The target was a putative sterol carrier protein from Rhodobacterales, and the binder was a nanobody.

Target sequence: MCIIGAVHGMSNILQNFIEVLDPRVRGVLRGTAKLILEGEGTVMMDADGARLGDGEADVILKASETVFRAIMDGSQNPVMAYMNGKLKLEGSPQRALKVSAILTGK

Starting nanobody: QVQLQESGGGLVQAGGSLRLSCAASGSISDMFFVGWYRQAPGKQREFVAISAFDEKYYAGSVKGRFTISRDNAKNTVYLQMNSLEPEDTAVYYCNVKIDNENYWGQGTQVTVSA

The site comprised the target's helical residues V79, M80, Y82, M83, N84, P93, Q94 and L97, strand residues K88 and L89, and loop residues N77 and G85. Numbering ran sequentially along each chain, not by an antibody scheme. Nothing was measured: all structures and outcomes were computed predictions.

For the N95→V mutant, the interface was predicted to bind better. This CDR3 position only grazed target M83 before and after, so contacts did not explain the gain, though valine may have suited a nonpolar neighbour better than an amide did. The change was carried forward.

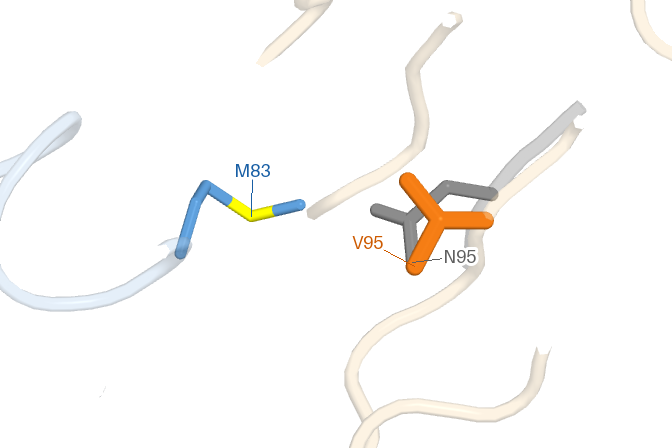
N95→V beside target M83, with the old side chain gray, the new one orange and target residues blue. Throughout, dashed lines are the polar contacts of just the one model drawn; the text counts only contacts that most of the models share.

According to the model, N100→I likely diminished binding greatly. In CDR3, N100 had hydrogen-bonded to the backbone of target L89, rested against target K88 and bonded through its own backbone to target Y82. Isoleucine held no lasting contact, although the backbone of binder D99 took up the bond to Y82.

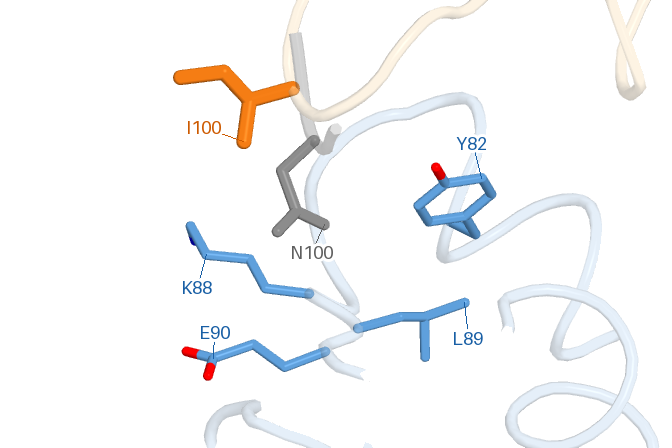
N100→I with target Y82, K88, L89 and E90.

What F53→L produced was essentially unaltered predicted binding. The CDR2 ring had covered target P93, Q94 and L97, whereas leucine settled on none of them. Binder F32 gained target P93 and Q94, and binder F33 gained target V79, perhaps compensating. F53 stayed.

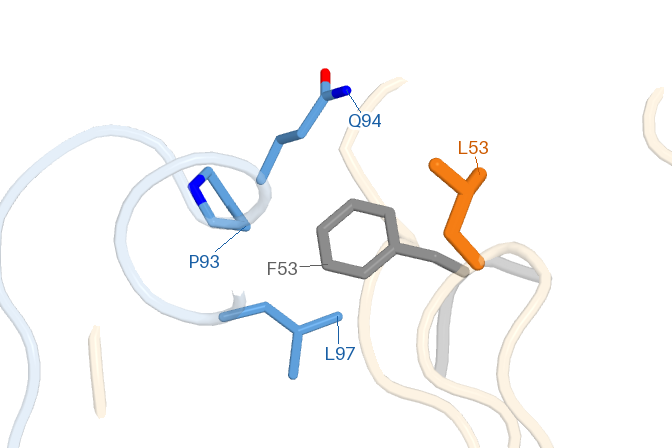
F53→L with target P93, Q94 and L97.

After F53→V, the binder was expected to roughly match the running best in affinity. Valine kept target P93 and L97 but lost Q94, while binder F32 also reached P93. A smaller hydrophobic group seemed sufficient, but was not adopted.

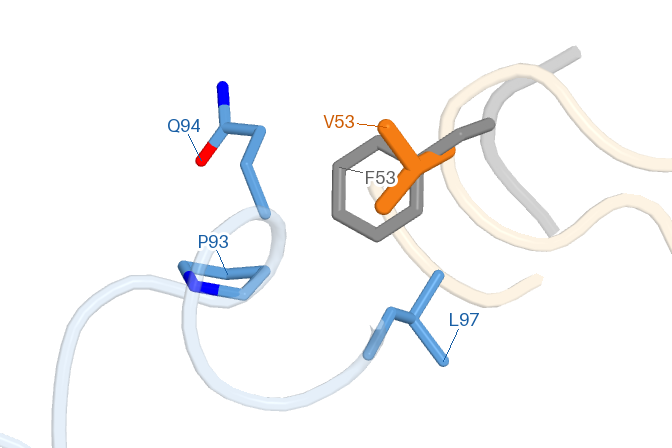
F53→V with target P93, Q94 and L97.

Predicted binding after K97→S: sharply reduced. Serine still lay against target Y82 and M83, but lacked the CDR3 lysine's hydrogen bond to the Y82 backbone. New contacts of binder F32 with target P93 and binder Y57 with target N77 apparently could not replace it.

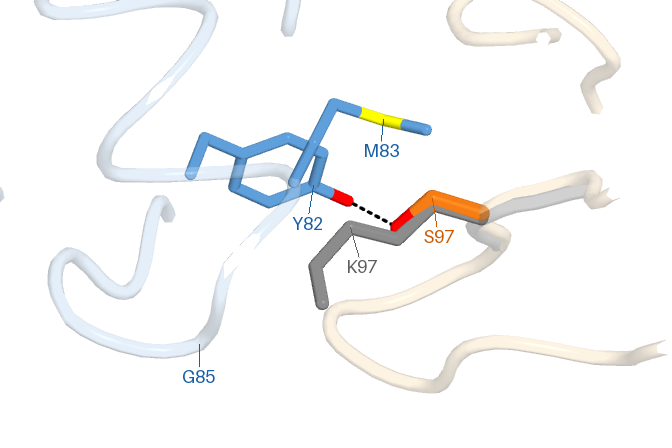
K97→S with target Y82, M83 and G85.

For the mutant combining I50→V and Y57→I, the modelled interface bound better. In CDR2, V50 retained target M80 and M83, while I57 added target M80 to the tyrosine's contact with V79. Binder F32 also met target P93, and binder E55 hydrogen-bonded to target N77. Compact aliphatic groups plausibly fitted this greasy patch, though neither change could be credited alone. Both joined the running best.

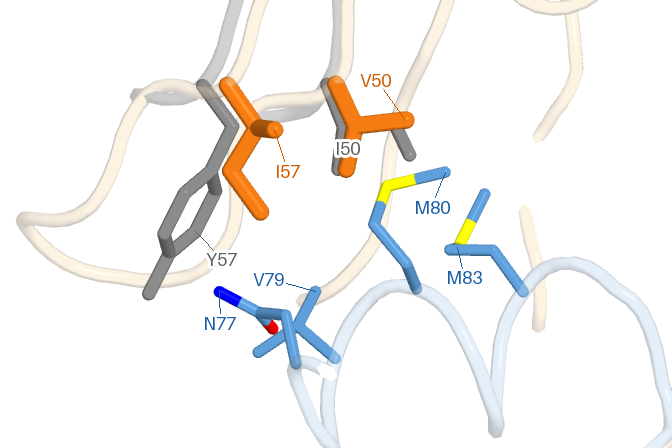
I50→V and Y57→I with target N77, V79, M80 and M83.

The model indicated that G35→V likely weakened binding severely. The CDR1 glycine had scarcely reached target M83; valine pressed against it, and binder V50 gained target V79. The added contact may have meant crowding where glycine had left room.

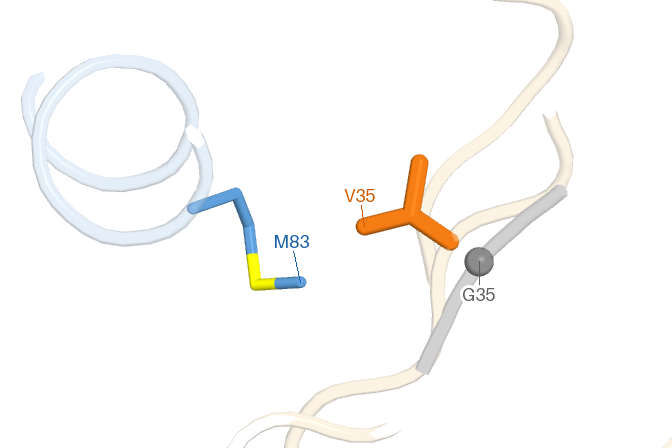
G35→V with target M83.

What N100→Y produced was far weaker computed binding. Tyrosine lay against target Y82 and L89 and still bonded to the L89 backbone. However, the backbone bond to target Y82 and the contact with K88 vanished, and binder F32 left target P93. The ring was perhaps too large to sit as asparagine had.

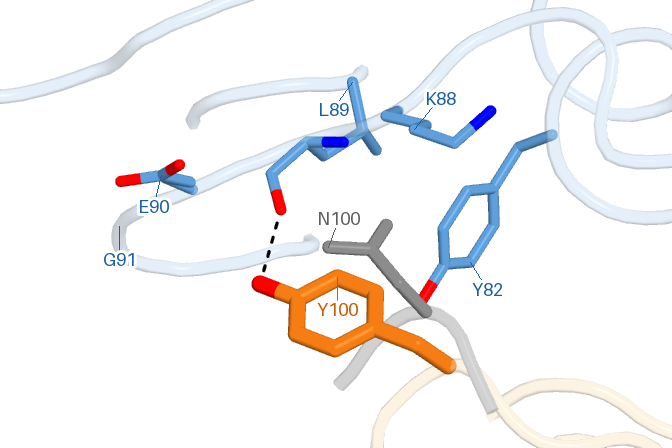
N100→Y with target Y82, K88, L89, E90 and G91.

After F33→V, predicted affinity was level with the running best. The smaller CDR1 residue kept target Y82 and M83 but lost P93 and L97. Hydrogen bonds from binder Y37 to target N84 and binder N100 to target Y82 also went. Possibly offsetting this, binder V95 closed on target M83 and binder K97 bonded to that residue's backbone. F33 stayed.

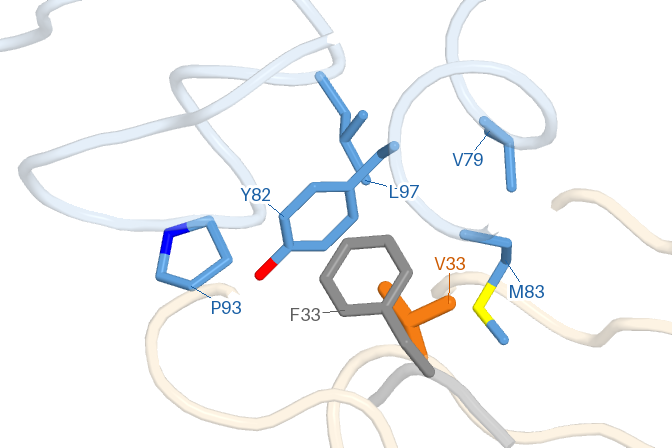
F33→V with target V79, Y82, M83, P93 and L97.

Modelled binding after G35→M: greatly reduced. Methionine leaned on target M83, which glycine had only brushed, and binder V50 traded target M80 for V79. As with valine, filling this space seemed to disturb the neighbouring fit.

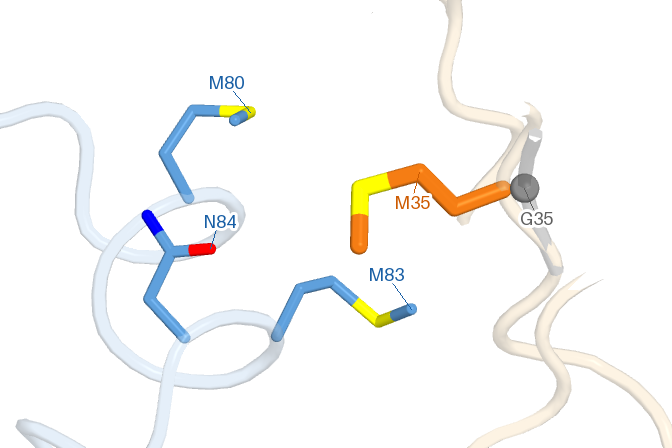
G35→M with target M80, M83 and N84.

For the A52→K mutant, the interface was predicted to bind far worse. Lysine kept the CDR2 alanine's contact with target V79 and reached target L97, but binder V50, F53 and E55 lost target M80, P93 and N77, respectively. A long, charged side chain probably fitted poorly between nonpolar residues.

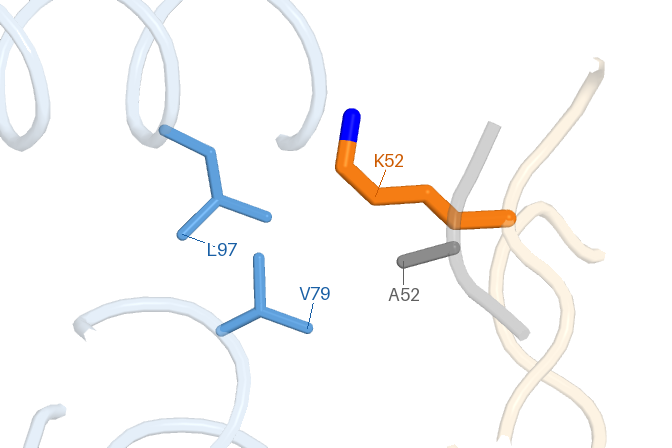
A52→K with target V79 and L97.

From what the model said, N100→K likely cut binding steeply. Lysine formed a salt bridge with target E90 in place of asparagine's contacts with target Y82, K88 and L89, and binder F32 left target P93. The charge pair appeared a poor substitute for the original hydrogen bonds.

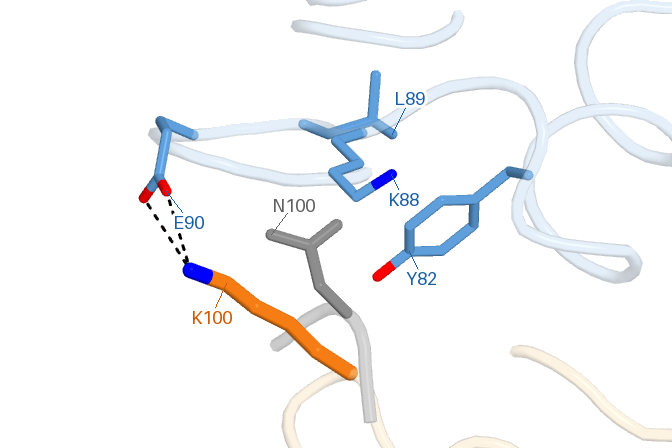
N100→K with target Y82, K88, L89 and E90.

What D99→E produced was much the same predicted binding. Either acid only skimmed target Y82, so lengthening this CDR3 side chain presumably altered little. D99 stayed.

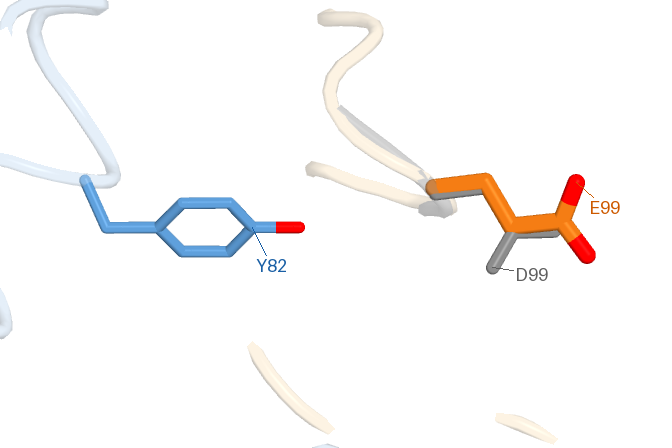
D99→E with target Y82.

After K97→Y, the binder showed a large computed loss in affinity relative to the running best. Tyrosine touched target Y82 and P93 but gave up M83 and the bond to the Y82 backbone. Binder Y37 exchanged its bond to target N84 for contact with M83, while binder F33 and V50 lost target P93 and M80, respectively. As with serine, the missing backbone bond was a likely cause.

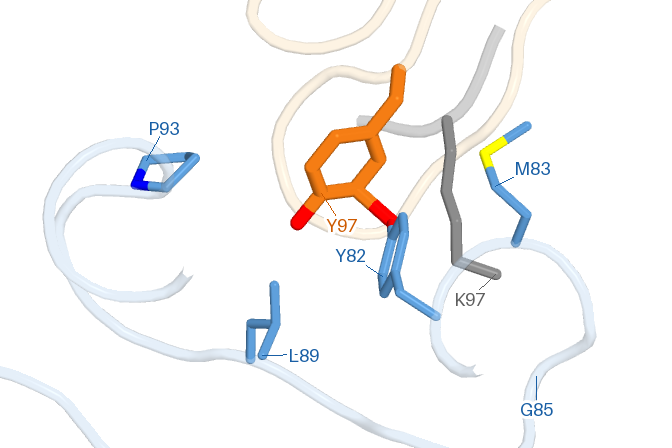
K97→Y with target Y82, M83, G85, L89 and P93.

Expected binding after F33→L with K97→L: much reduced. Both leucines contacted target Y82 and M83, but position 33 lost target P93 and L97, and position 97 lost its bond to the Y82 backbone. Binder Y37 and N100 lost their bonds to target N84 and Y82, and binder V50 left target M80. The earlier single mutants pointed toward the lysine's removal, although this pair could not separate the effects.

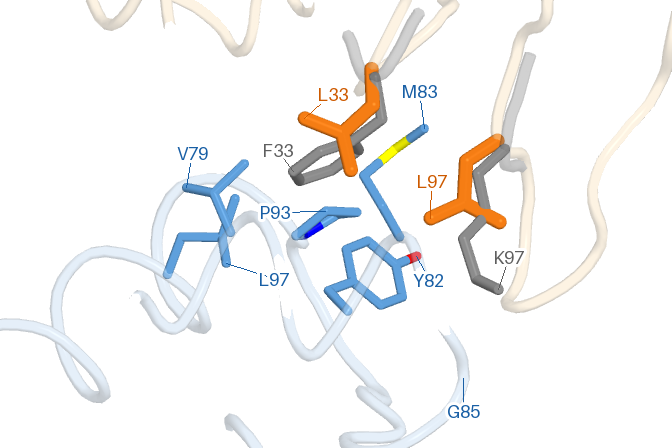
F33→L and K97→L with target V79, Y82, M83, G85, P93 and L97.

For the mutant with F33→I and I57→T, the modelled interface bound about as before. I33 kept only target Y82, and T57 only target M80. Binder V50 shifted from target M80 to V79, binder V95 met target M83, and binder F32 left target P93. Repacking may have absorbed the losses; neither change was kept.

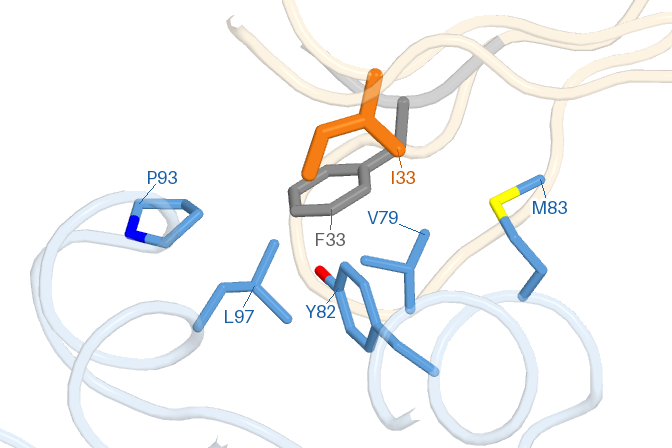
F33→I with target V79, Y82, M83, P93 and L97.

By the model's account, I57→L with D99→Y likely diminished binding. Leucine preserved the contacts with target V79 and M80. Y99 bonded through its backbone to target Y82, which aspartate had hardly reached, while binder F32 lost target P93. These contacts did not clearly explain the decline or single out either change.

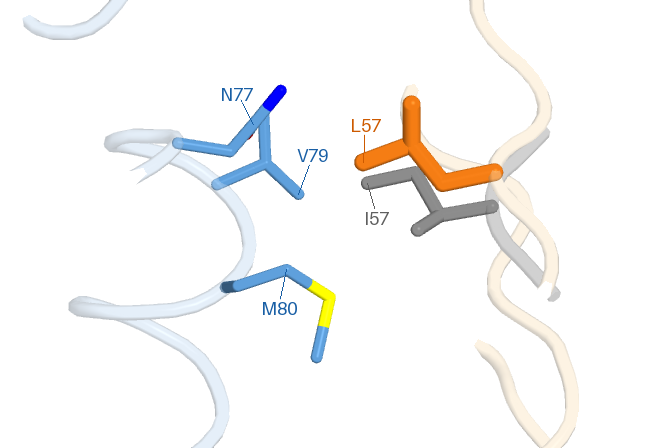
I57→L with target N77, V79 and M80.

What E55→L produced was practically unchanged predicted binding. The CDR2 glutamate's hydrogen bond to target N77 gave way to a glancing contact with target V79, suggesting that the bond contributed little. E55 stayed.

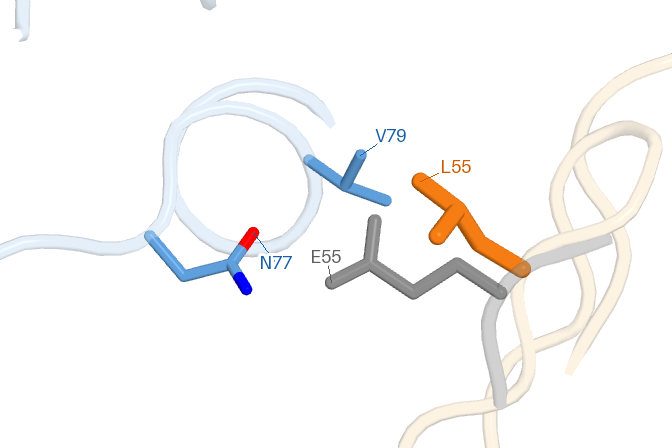
E55→L with target N77 and V79.

After F53→G, expected affinity was on a par with the running best. Glycine abandoned target P93, Q94 and L97, but binder F32 spread onto Q94 and L97, and binder F33 reached target V79. Neighbouring rings again seemed to compensate. The change was not kept.

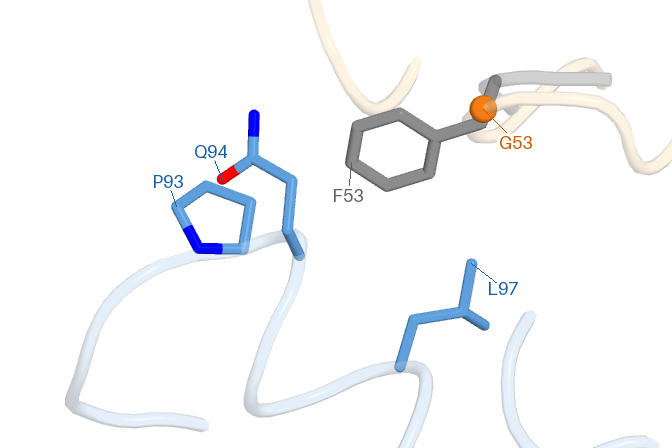
F53→G with target P93, Q94 and L97.

The overall best design carried N95→V, I50→V and Y57→I. It was predicted to bind far better than the start, with a confidently modelled interface.

Final nanobody: QVQLQESGGGLVQAGGSLRLSCAASGSISDMFFVGWYRQAPGKQREFVAVSAFDEKIYAGSVKGRFTISRDNAKNTVYLQMNSLEPEDTAVYYCVVKIDNENYWGQGTQVTVSA

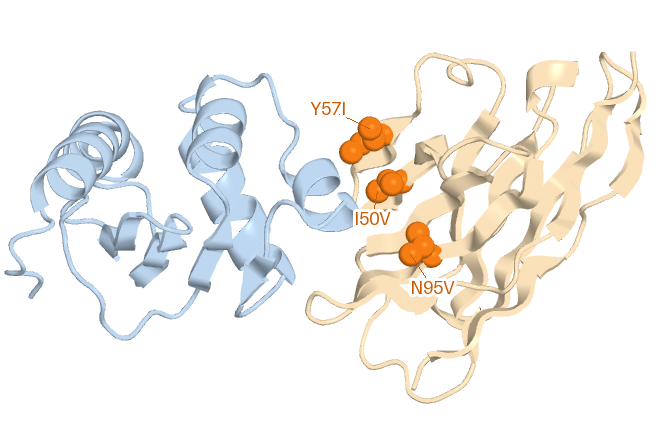
The whole final complex, with the target pale blue, the binder pale orange and side chains differing from the start as orange spheres.

The predictions favored a binder with precise polar contacts beside a hydrophobic patch. Binder K97 reached the backbone of target Y82, and binder N100 engaged target Y82, K88 and L89; every mutant replacing either fared far worse. Around target V79, M80 and M83, they favored compact aliphatic binder residues, V95 and the V50 and I57 pair, alongside framework F47, which was never varied. Binder G35 and A52 were best left small.

Binder F33 and F53 covered target P93 and L97 but tolerated smaller nonpolar residues, and the hydrogen bond from binder E55 appeared dispensable. The changes to avoid in the binder were added bulk at 35, a long charged side chain at 52, and trading the hydrogen bonds at 97 or 100 for nonpolar contact or a salt bridge.